# Side-chain substitutions in a minibinder against a host protease inhibitor

The target is a host protease inhibitor, and its designed partner is a helical minibinder of 68 residues.

Target sequence: MITVDKWFRINRADTGLCNYWPELSAGTVFKVRELVKECEDDIEPDTGIIEIELSDGKIINIYDKPITYWCLWNTESVENGEIEEVVERTNQVVQKPKADFQGERISYALAKLAAQENNDGYEGNLMQAAAEYIEWLETQISFSDRMIQQYKRLHQMFYNT

Starting binder sequence: SELEEIARLKEKYERAYAVFKVKRAAYKAAKGTEGGFEAFVEYVEARNIKNIAFREWKVKDRNYKASQ

Predicted starting complex, target first:
């Protein structure tokens, strides 16, 4: 169902829309800002999206260009997969995969396999490189988590959230 | 007046929409049969007429409300 403030992704670009708004290409996500109903006296009036907000904050309204379309997208656009609803993240904590396998950190286990006597060739070098990259990624994630927690504390202090 | 013109455009759209509904139903019934292609052409023509009329009405109405 199409409602204001829902996010959608464009799965298939429409040539007519792209002629006026090249940024409405496949992969682009947008938030619905304004809707219109086609013939409100119908039992099931079609709903059309006429204004959207892109992820960078840009606003697109169908009436800003001389396109002959009555809307950017409608219910058929969703039904035929031209656009698809993006499930937005809630305030619920998203659990990441465990970094452990059989009681050891995955990066440490990979480094141990790489160090075995019969793994000092290409495969062993690859396992060692993967272990190092995973450790680097985990460090970046930990840093990001600390920054997010600091921001949440500041936000709570000023806005009582 | 502007309000009379908006009402005229709305009525034009409503007539075009009624024709579109008839042609859509006829196409859905004829799809996959001998008459399906002609019904499809008529449906597309009616859809285009309806879409243009809707936009013409909505643009006029939106511009009027913005001028108030």
């Amino acid at each position: 169902m199409i409602t204001v403030d829902k996010w959608f992704r464009i799965n298939r670009a429409d040539t007519g829309l792209c002629n006026y708004w090249p940024e409405l290409s496949a992969g682009t996500v947008f938030k619905v800002r304004e809707l219109v109903k086609e013939c409100e006296d119908d039992i099931e009036p079609d709903t059309g999206i006429i204004e959207i907000e892109l992820s960078d904050g840009k606003i697109i309204n169908i009436y800003d260009k001389p396109i002959t379309y009555w809307c950017l997208w409608n219910t058929e656009s969703v039904e035929n997969g031209e656009i698809e609803e993006v499930v937005e993240r809630t305030n619920q904590v998203v659990q990441k995969p465990k970094a452990d396998f059989q009681g050891e950190r995955i990066s440490y286990a990979l480094a141990k396999l790489a160090a075995q006597e019969n793994n000092d060739g290409y495969e062993g070098n690859l396992m060692q490189a993967a272990a190092e990259y995973i450790e680097w990624l985990e460090t970046q994630i930990s840093f990001s988590d600390r920054m997010i927690q600091q921001y949440k504390r500041l936000h709570q202090m000023f806005y009582n959230t | 007046s502007e309000l009379e013109e908006i009402a005229r455009l709305k009525e034009k759209y409503e007539r075009a929409y009624a024709v579109f509904k008839v042609k859509r139903a006829a196409y859905k019934a004829a799809k996959g049969t001998e008459g399906g292609f002609e019904a499809f052409v008529e449906y597309v023509e009616a859809r285009n007429i309806k879409n243009i009329a809707f936009r013409e009405w909505k643009v006029k109405d939106r511009n009027y409300k913005a001028s108030q």

The target's site has an acidic loop bearing E38, C39, D41 and D42. Beside it lie the strand residues E34 and V36, the helical residues I62 and Y63, and a loop from K65 to W70.

All structures and binding outcomes here are computed, not measured. Every substitution is in the binder, and each mutant is compared with the parent sequence, the best design up to that point.

## R62→L

R62→L yields a binder predicted to hold the target more loosely. On the binder's second helix, R62 forms a salt bridge with target E34 and rests against target Y63. The mutant cannot be placed confidently, plausibly because leucine lacks the charge and reach for that bridge. The parent keeps R62.

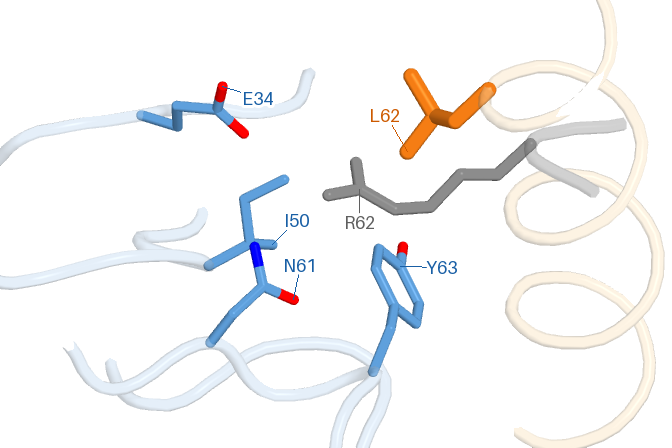
R62→L near target E34 and Y63, with the old side chain gray, the new one orange and target residues blue. Each close-up shows one of several predicted models, with close polar atoms joined by dashes; only those that persist from model to model count as bonds in the text.

## K58→H

With K58→H, the modelled association improves. Lysine lies against target V36 and Y63 from the second helix; histidine keeps both contacts and adds a hydrogen bond to Y63. Binder R55 also gains contact with target P66. A compact ring that can both pack and hydrogen-bond appears to suit this spot, and H58 is carried forward.

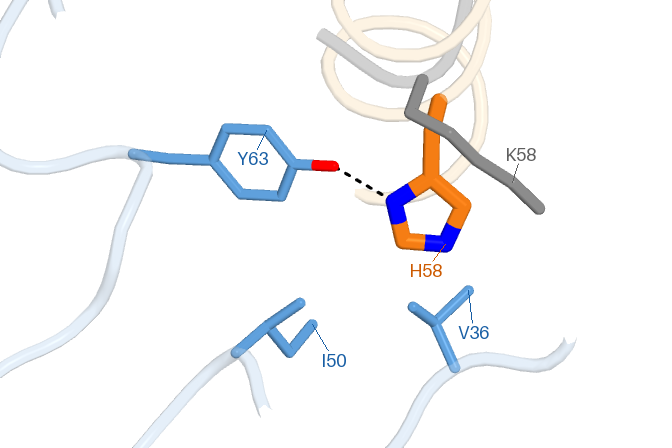
K58→H beside target V36, I50 and Y63.

## Y13→F + K31→E

The prediction for Y13→F + K31→E is affinity-enhancing. On the first helix, Y13 touches target C39 and hydrogen-bonds to its backbone. Phenylalanine gives up that bond and leans on target E38, as binder F54 also does in this model. Loop position 31 has no lasting target contact either way. Neither substitution can take sole credit, and both enter the parent sequence.

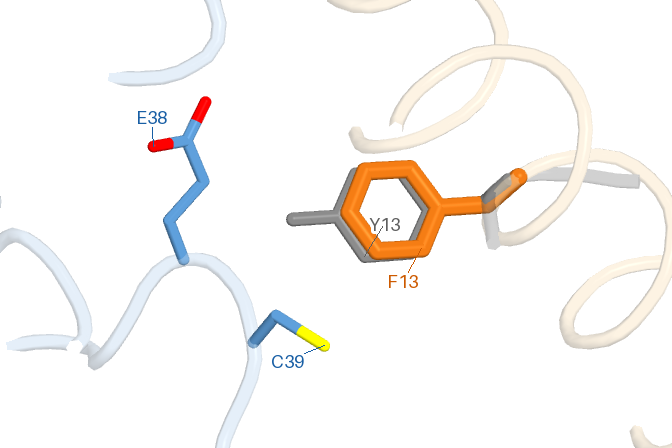
Y13→F near target E38 and C39, with the old binder superimposed on the new pose.

## E31→K + N51→H + H58→Y

The E31→K + N51→H + H58→Y change is predicted to hurt binding badly. Position 31 still has no partner. H51, on the second helix, keeps contact with target W70 and adds a hydrogen bond to it, while Y58 touches target V36 and Y63 but loses the bond to Y63.

The pose shifts: binder K21 loses its salt bridge to target D42, and binder R24 and K28 form bridges to target D42 and E44. The larger rings may force this movement, which the new contacts do not seem to repay. The parent stands.

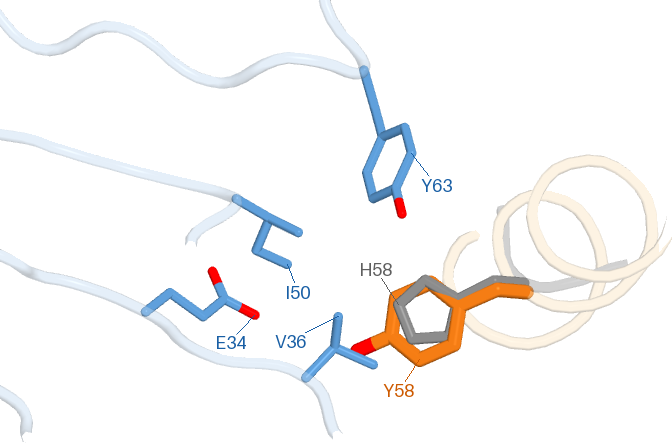
H58→Y among target E34, V36, I50 and Y63.

## F54→D

F54→D, compared with the parent sequence, produces much looser predicted binding. F54 extends from the second helix onto target V36, E38 and W70, whereas the mutant has no reliable pose. Aspartate removes a broad hydrophobic surface and would put negative charge beside E38, both likely penalties. F54 stays.

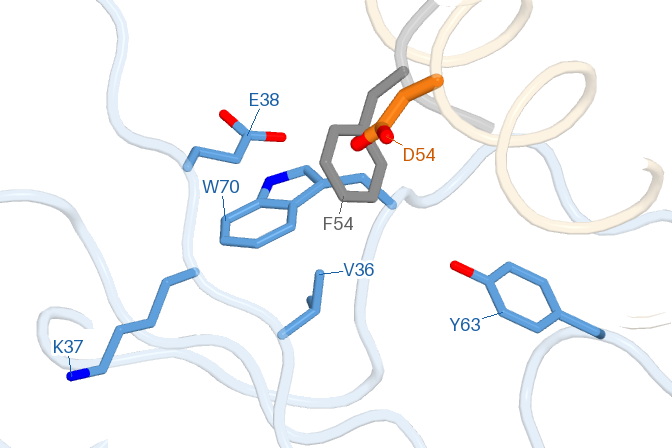
F54→D with target V36, E38 and W70.

## E31→P

E31→P yields a binder predicted to be about equivalent to the parent. Neither residue engages the target consistently, and this loop apparently tolerates proline's restricted backbone. With nothing gained, E31 remains.

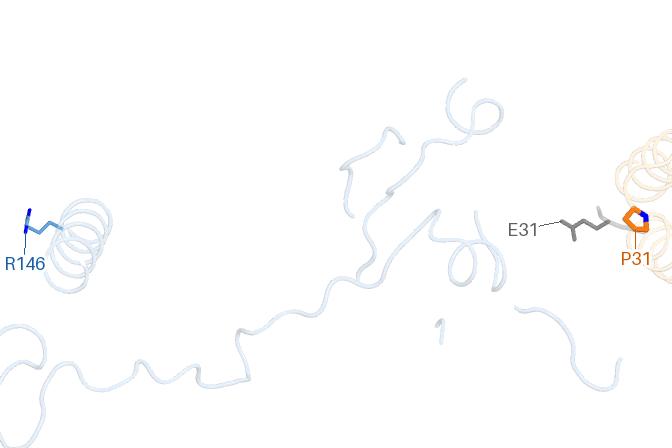
E31→P with target R146.

## F20→V

With F20→V, the modelled association deteriorates sharply. F20, on the first helix, only grazes target E38, yet the valine mutant has no trustworthy pose. So small a contact does not explain the loss. The ring may support the binder's own structure, and β-branched valine is also less suited to a helix. F20 is retained.

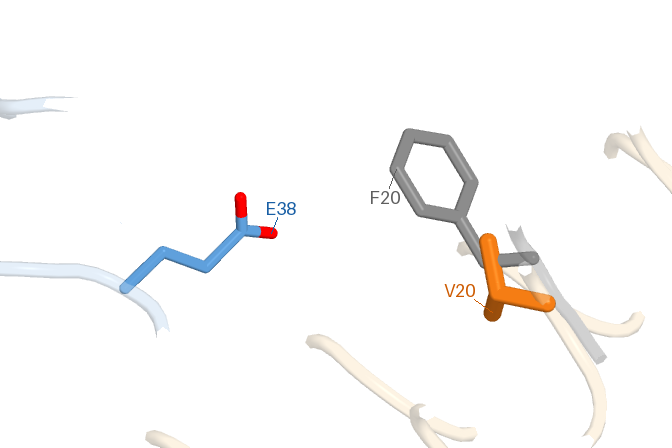
F20→V near target E38.

## F37→L + H58→K

F37→L + H58→K is predicted to be strongly affinity-reducing. On the second helix, F37 touches target M157, outside the main site, and leucine loses this contact. K58 still lies against target Y63 but lacks histidine's hydrogen bond and its contact with target V36. This fits the earlier advantage of histidine, although L37 may share the blame. Neither is kept.

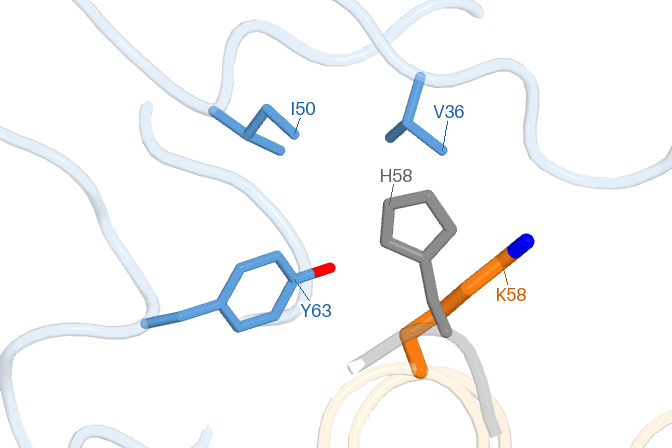
H58→K beside target V36, I50 and Y63.

## G35→E + F40→R + V41→L

The G35→E + F40→R + V41→L change helps predicted binding. None of these second-helix positions contacts the target persistently, before or after, and binder F13 even loses its packing against target E38. The contacts therefore do not explain the gain. Replacing glycine could steady the helix, but this mutant does not isolate that effect. All three are carried forward.

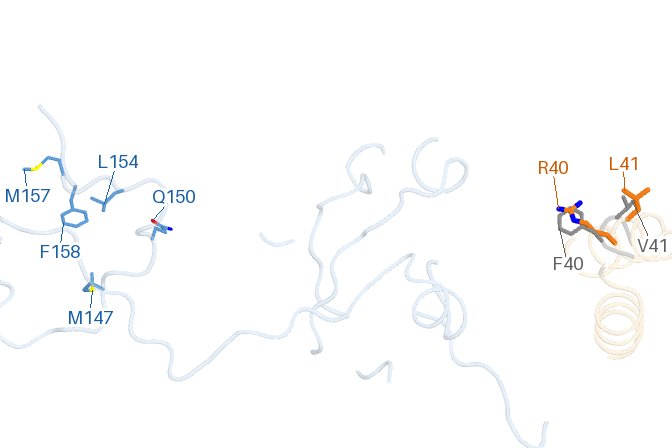
V41→L and F40→R with target M147, Q150, L154, M157 and F158.

## F13→L

F13→L, set against the parent, produces looser predicted binding. F13 now brushes target E38 and C39, while leucine brushes only E38. Binder I52 also loses contact with target T68. A flat ring may cover this edge of the site better than a branched chain, so the parent keeps F13.

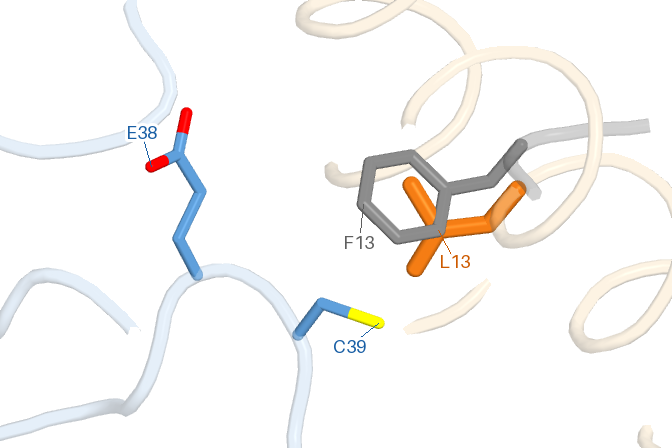
F13→L near target E38 and C39.

## N51→A + H58→N

N51→A + H58→N yields a far looser binder in the prediction. A51 still touches target W70. N58 preserves the hydrogen bond to target Y63 but no longer packs against it or target V36. Binder F13 and R55 gain contacts, but the bridge from binder K21 to target D42 disappears. A hydrogen bond alone may be insufficient at position 58, though A51 could also contribute. The parent is unchanged.

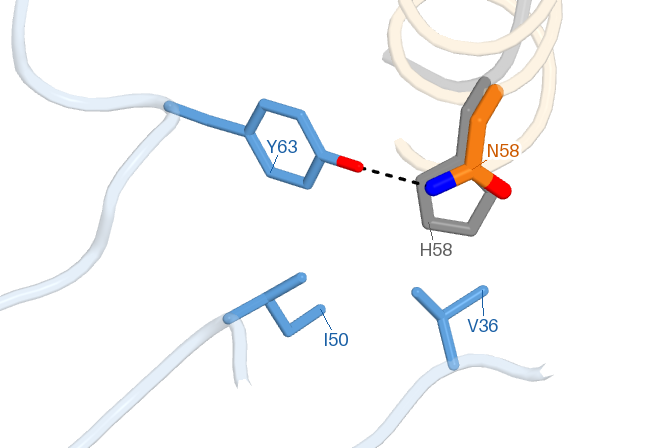
H58→N beside target V36, I50 and Y63.

## F20→I + N51→R

With F20→I + N51→R, the computed association deteriorates greatly. I20 loses the faint contact with target E38, while R51 forms a salt bridge to E38 and still touches target W70. The pose shifts: binder Y17 and R24 form hydrogen bonds with target D41, but Y17 leaves target E38 and binder K21 leaves target D42. An attractive new charge pair can thus come with a poorer overall fit. Neither substitution is kept.

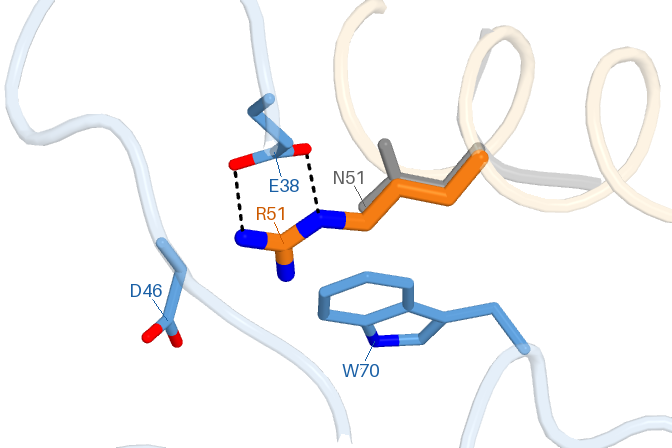
N51→R near target E38, D46 and W70, with the old binder superimposed on the new pose.

## F20→N + N51→D + R55→Y

The forecast for F20→N + N51→D + R55→Y is strongly affinity-reducing. In the parent, second-helix R55 hydrogen-bonds to the backbone of target I62, K65 and I67 and lies along target Y63, P66 and I67. Tyrosine cannot reproduce arginine's array of hydrogen-bond donors. The mutant also loses the ring at position 20 and adds an acid where N51 meets target W70. With no dependable pose, these possible causes cannot be separated, and the parent stands.

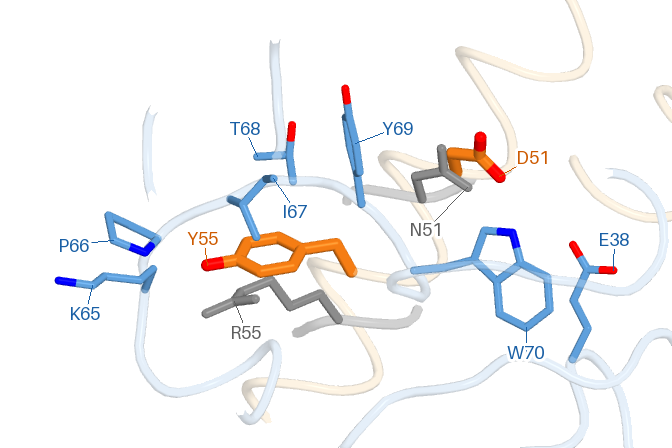
R55→Y and N51→D with target E38 and the loop from K65 to W70.

## E14→A + F20→Y

The E14→A + F20→Y change is roughly neutral for predicted binding. Alanine removes a first-helix negative charge near target D41, with no evident net benefit. Y20 grazes target E38 just as F20 does, which fits the idea that position 20 needs an aromatic ring. Neither is carried forward.

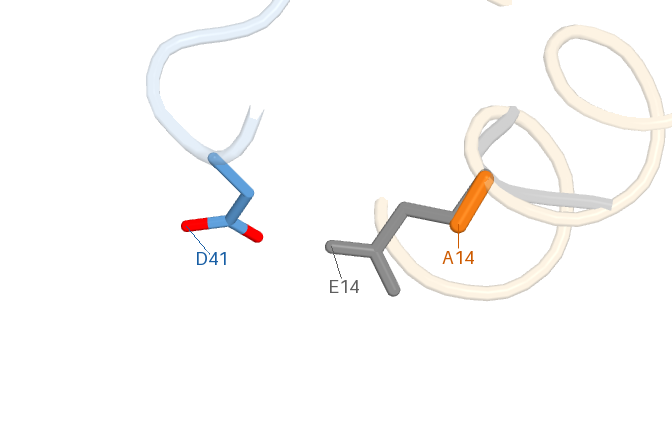
E14→A near target D41.

## F13→H + R55→F + R62→H

F13→H + R55→F + R62→H, relative to the parent, produces much looser predicted binding. The mutant's placement is uncertain. F55 has no side-chain donors for the target backbone, H62 is a short and mostly uncharged replacement for the partner of target E34, and H13 makes the ring by target E38 and C39 more polar. Any of these could matter, and none is kept.

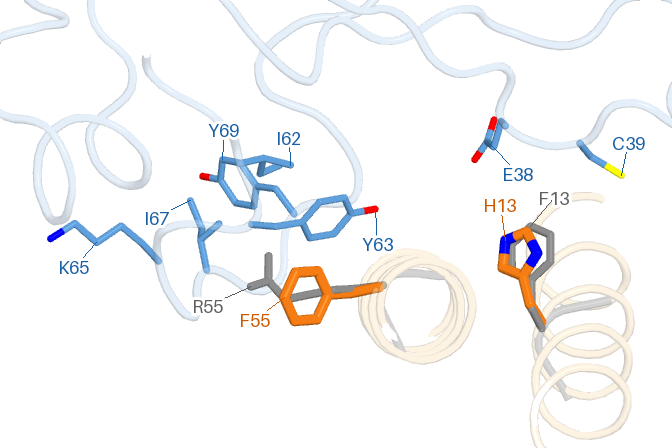
R55→F and F13→H with target E38, C39, I62, K65 and I67, the mutant overlaid on the earlier design's pose.

## E14→D + V22→E + L41→V

E14→D + V22→E + L41→V yields a binder predicted to be tighter. D14, like E14, sits near the like-charged target D41. Position 22 on the first helix and position 41, now valine again, make no regular target contact before or after. The contacts leave this gain unexplained, and the three substitutions enter the parent together.

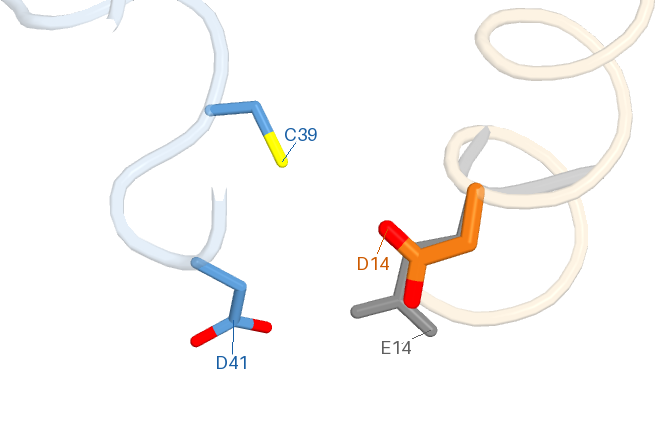
E14→D near target C39 and D41.

## Y17→R + K50→Y + N51→K

With Y17→R + K50→Y + N51→K, the modelled association deteriorates severely. Y17 on the first helix covers target E38, C39 and D42 and hydrogen-bonds to D42. On the second helix, K50 forms a salt bridge with target E38 and N51 touches target W70. The mutant replaces all three and has no convincing pose. Extra positive charge near the acidic loop apparently cannot substitute for these specific fits. The parent stays.

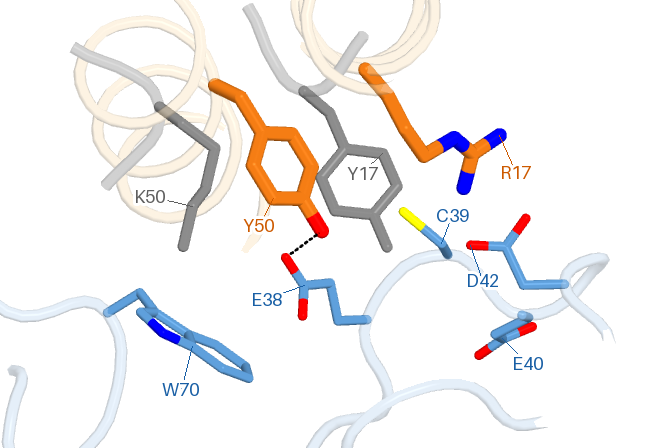
Y17→R and K50→Y with target E38, C39, D42 and W70.

## F13→Y + R40→Y + H58→Y

F13→Y + R40→Y + H58→Y is expected to be strongly affinity-reducing. In the parent, F13 rests on target E38 and C39, R40 has no consistent partner, and H58 fits against target V36 and Y63. The mutant cannot be positioned with confidence. Y58 appears in an earlier large loss too, making it a suspect, but it is never tested alone. These substitutions are dropped.

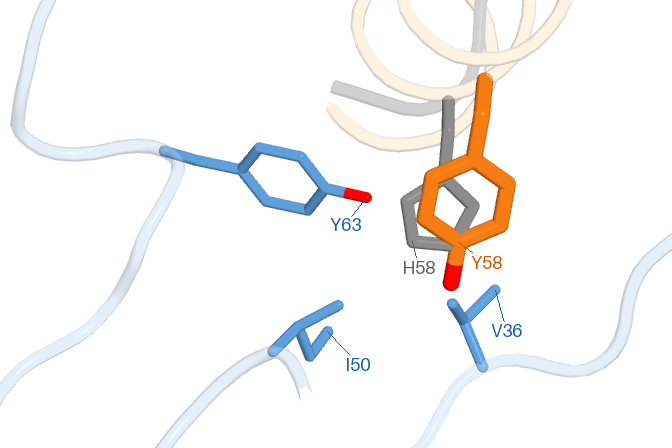
H58→Y beside target V36, I50 and Y63.

## The final design

The best design carries Y13→F + E14→D + V22→E + K31→E + G35→E + F40→R + K58→H. Its modelled interface is confident, and it is predicted to bind far better than the starting design.

Final binder sequence: SELEEIARLKEKFDRAYAVFKEKRAAYKAAEGTEEGFEARVEYVEARNIKNIAFREWHVKDRNYKASQ

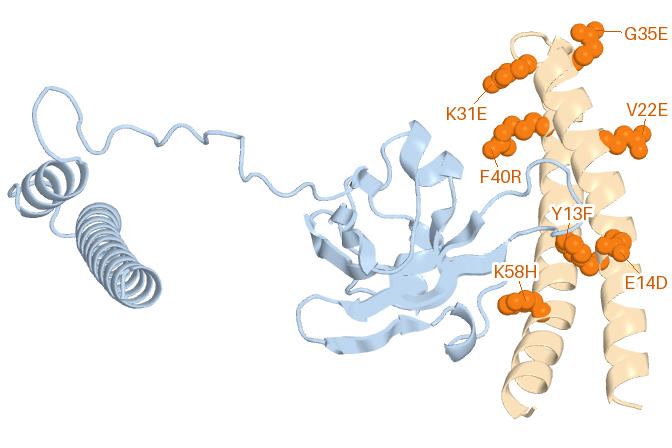
The final complex, with the target pale blue, the binder pale orange and side chains that differ from the start as orange spheres.

## What this target wants from a binder

The predictions favor a second helix that covers the target's hydrophobic side chains and pairs with the polar groups around them. Binder F54 supplies an aromatic face for target V36, E38 and W70. Binder H58 combines packing with a hydrogen bond to target Y63, and binder R62 supplies a long cation for target E34. Single substitutions support all three choices.

The predictions also favor keeping binder R55 for the target backbone, and binder Y17 and K50 for the acidic loop, although these are altered only in combinations. The same caution applies to binder N51 beside target W70, where every replacement belongs to a much poorer mutant. Binder K21 bridges to target D42, and I52 and V59 touch target T68 and Y63, but none of the three is varied.

At the margin, the models prefer phenylalanine at binder position 13 and an aromatic ring at 20, despite its slight contact. They disfavor an acid at 54, leucine at 13 or 62, valine at 20 and, less certainly, aromatics at 55 or tyrosine at 58. Positions away from the interface offer room for predicted gains, while new hydrogen bonds and salt bridges deserve caution when they come with a displaced binder.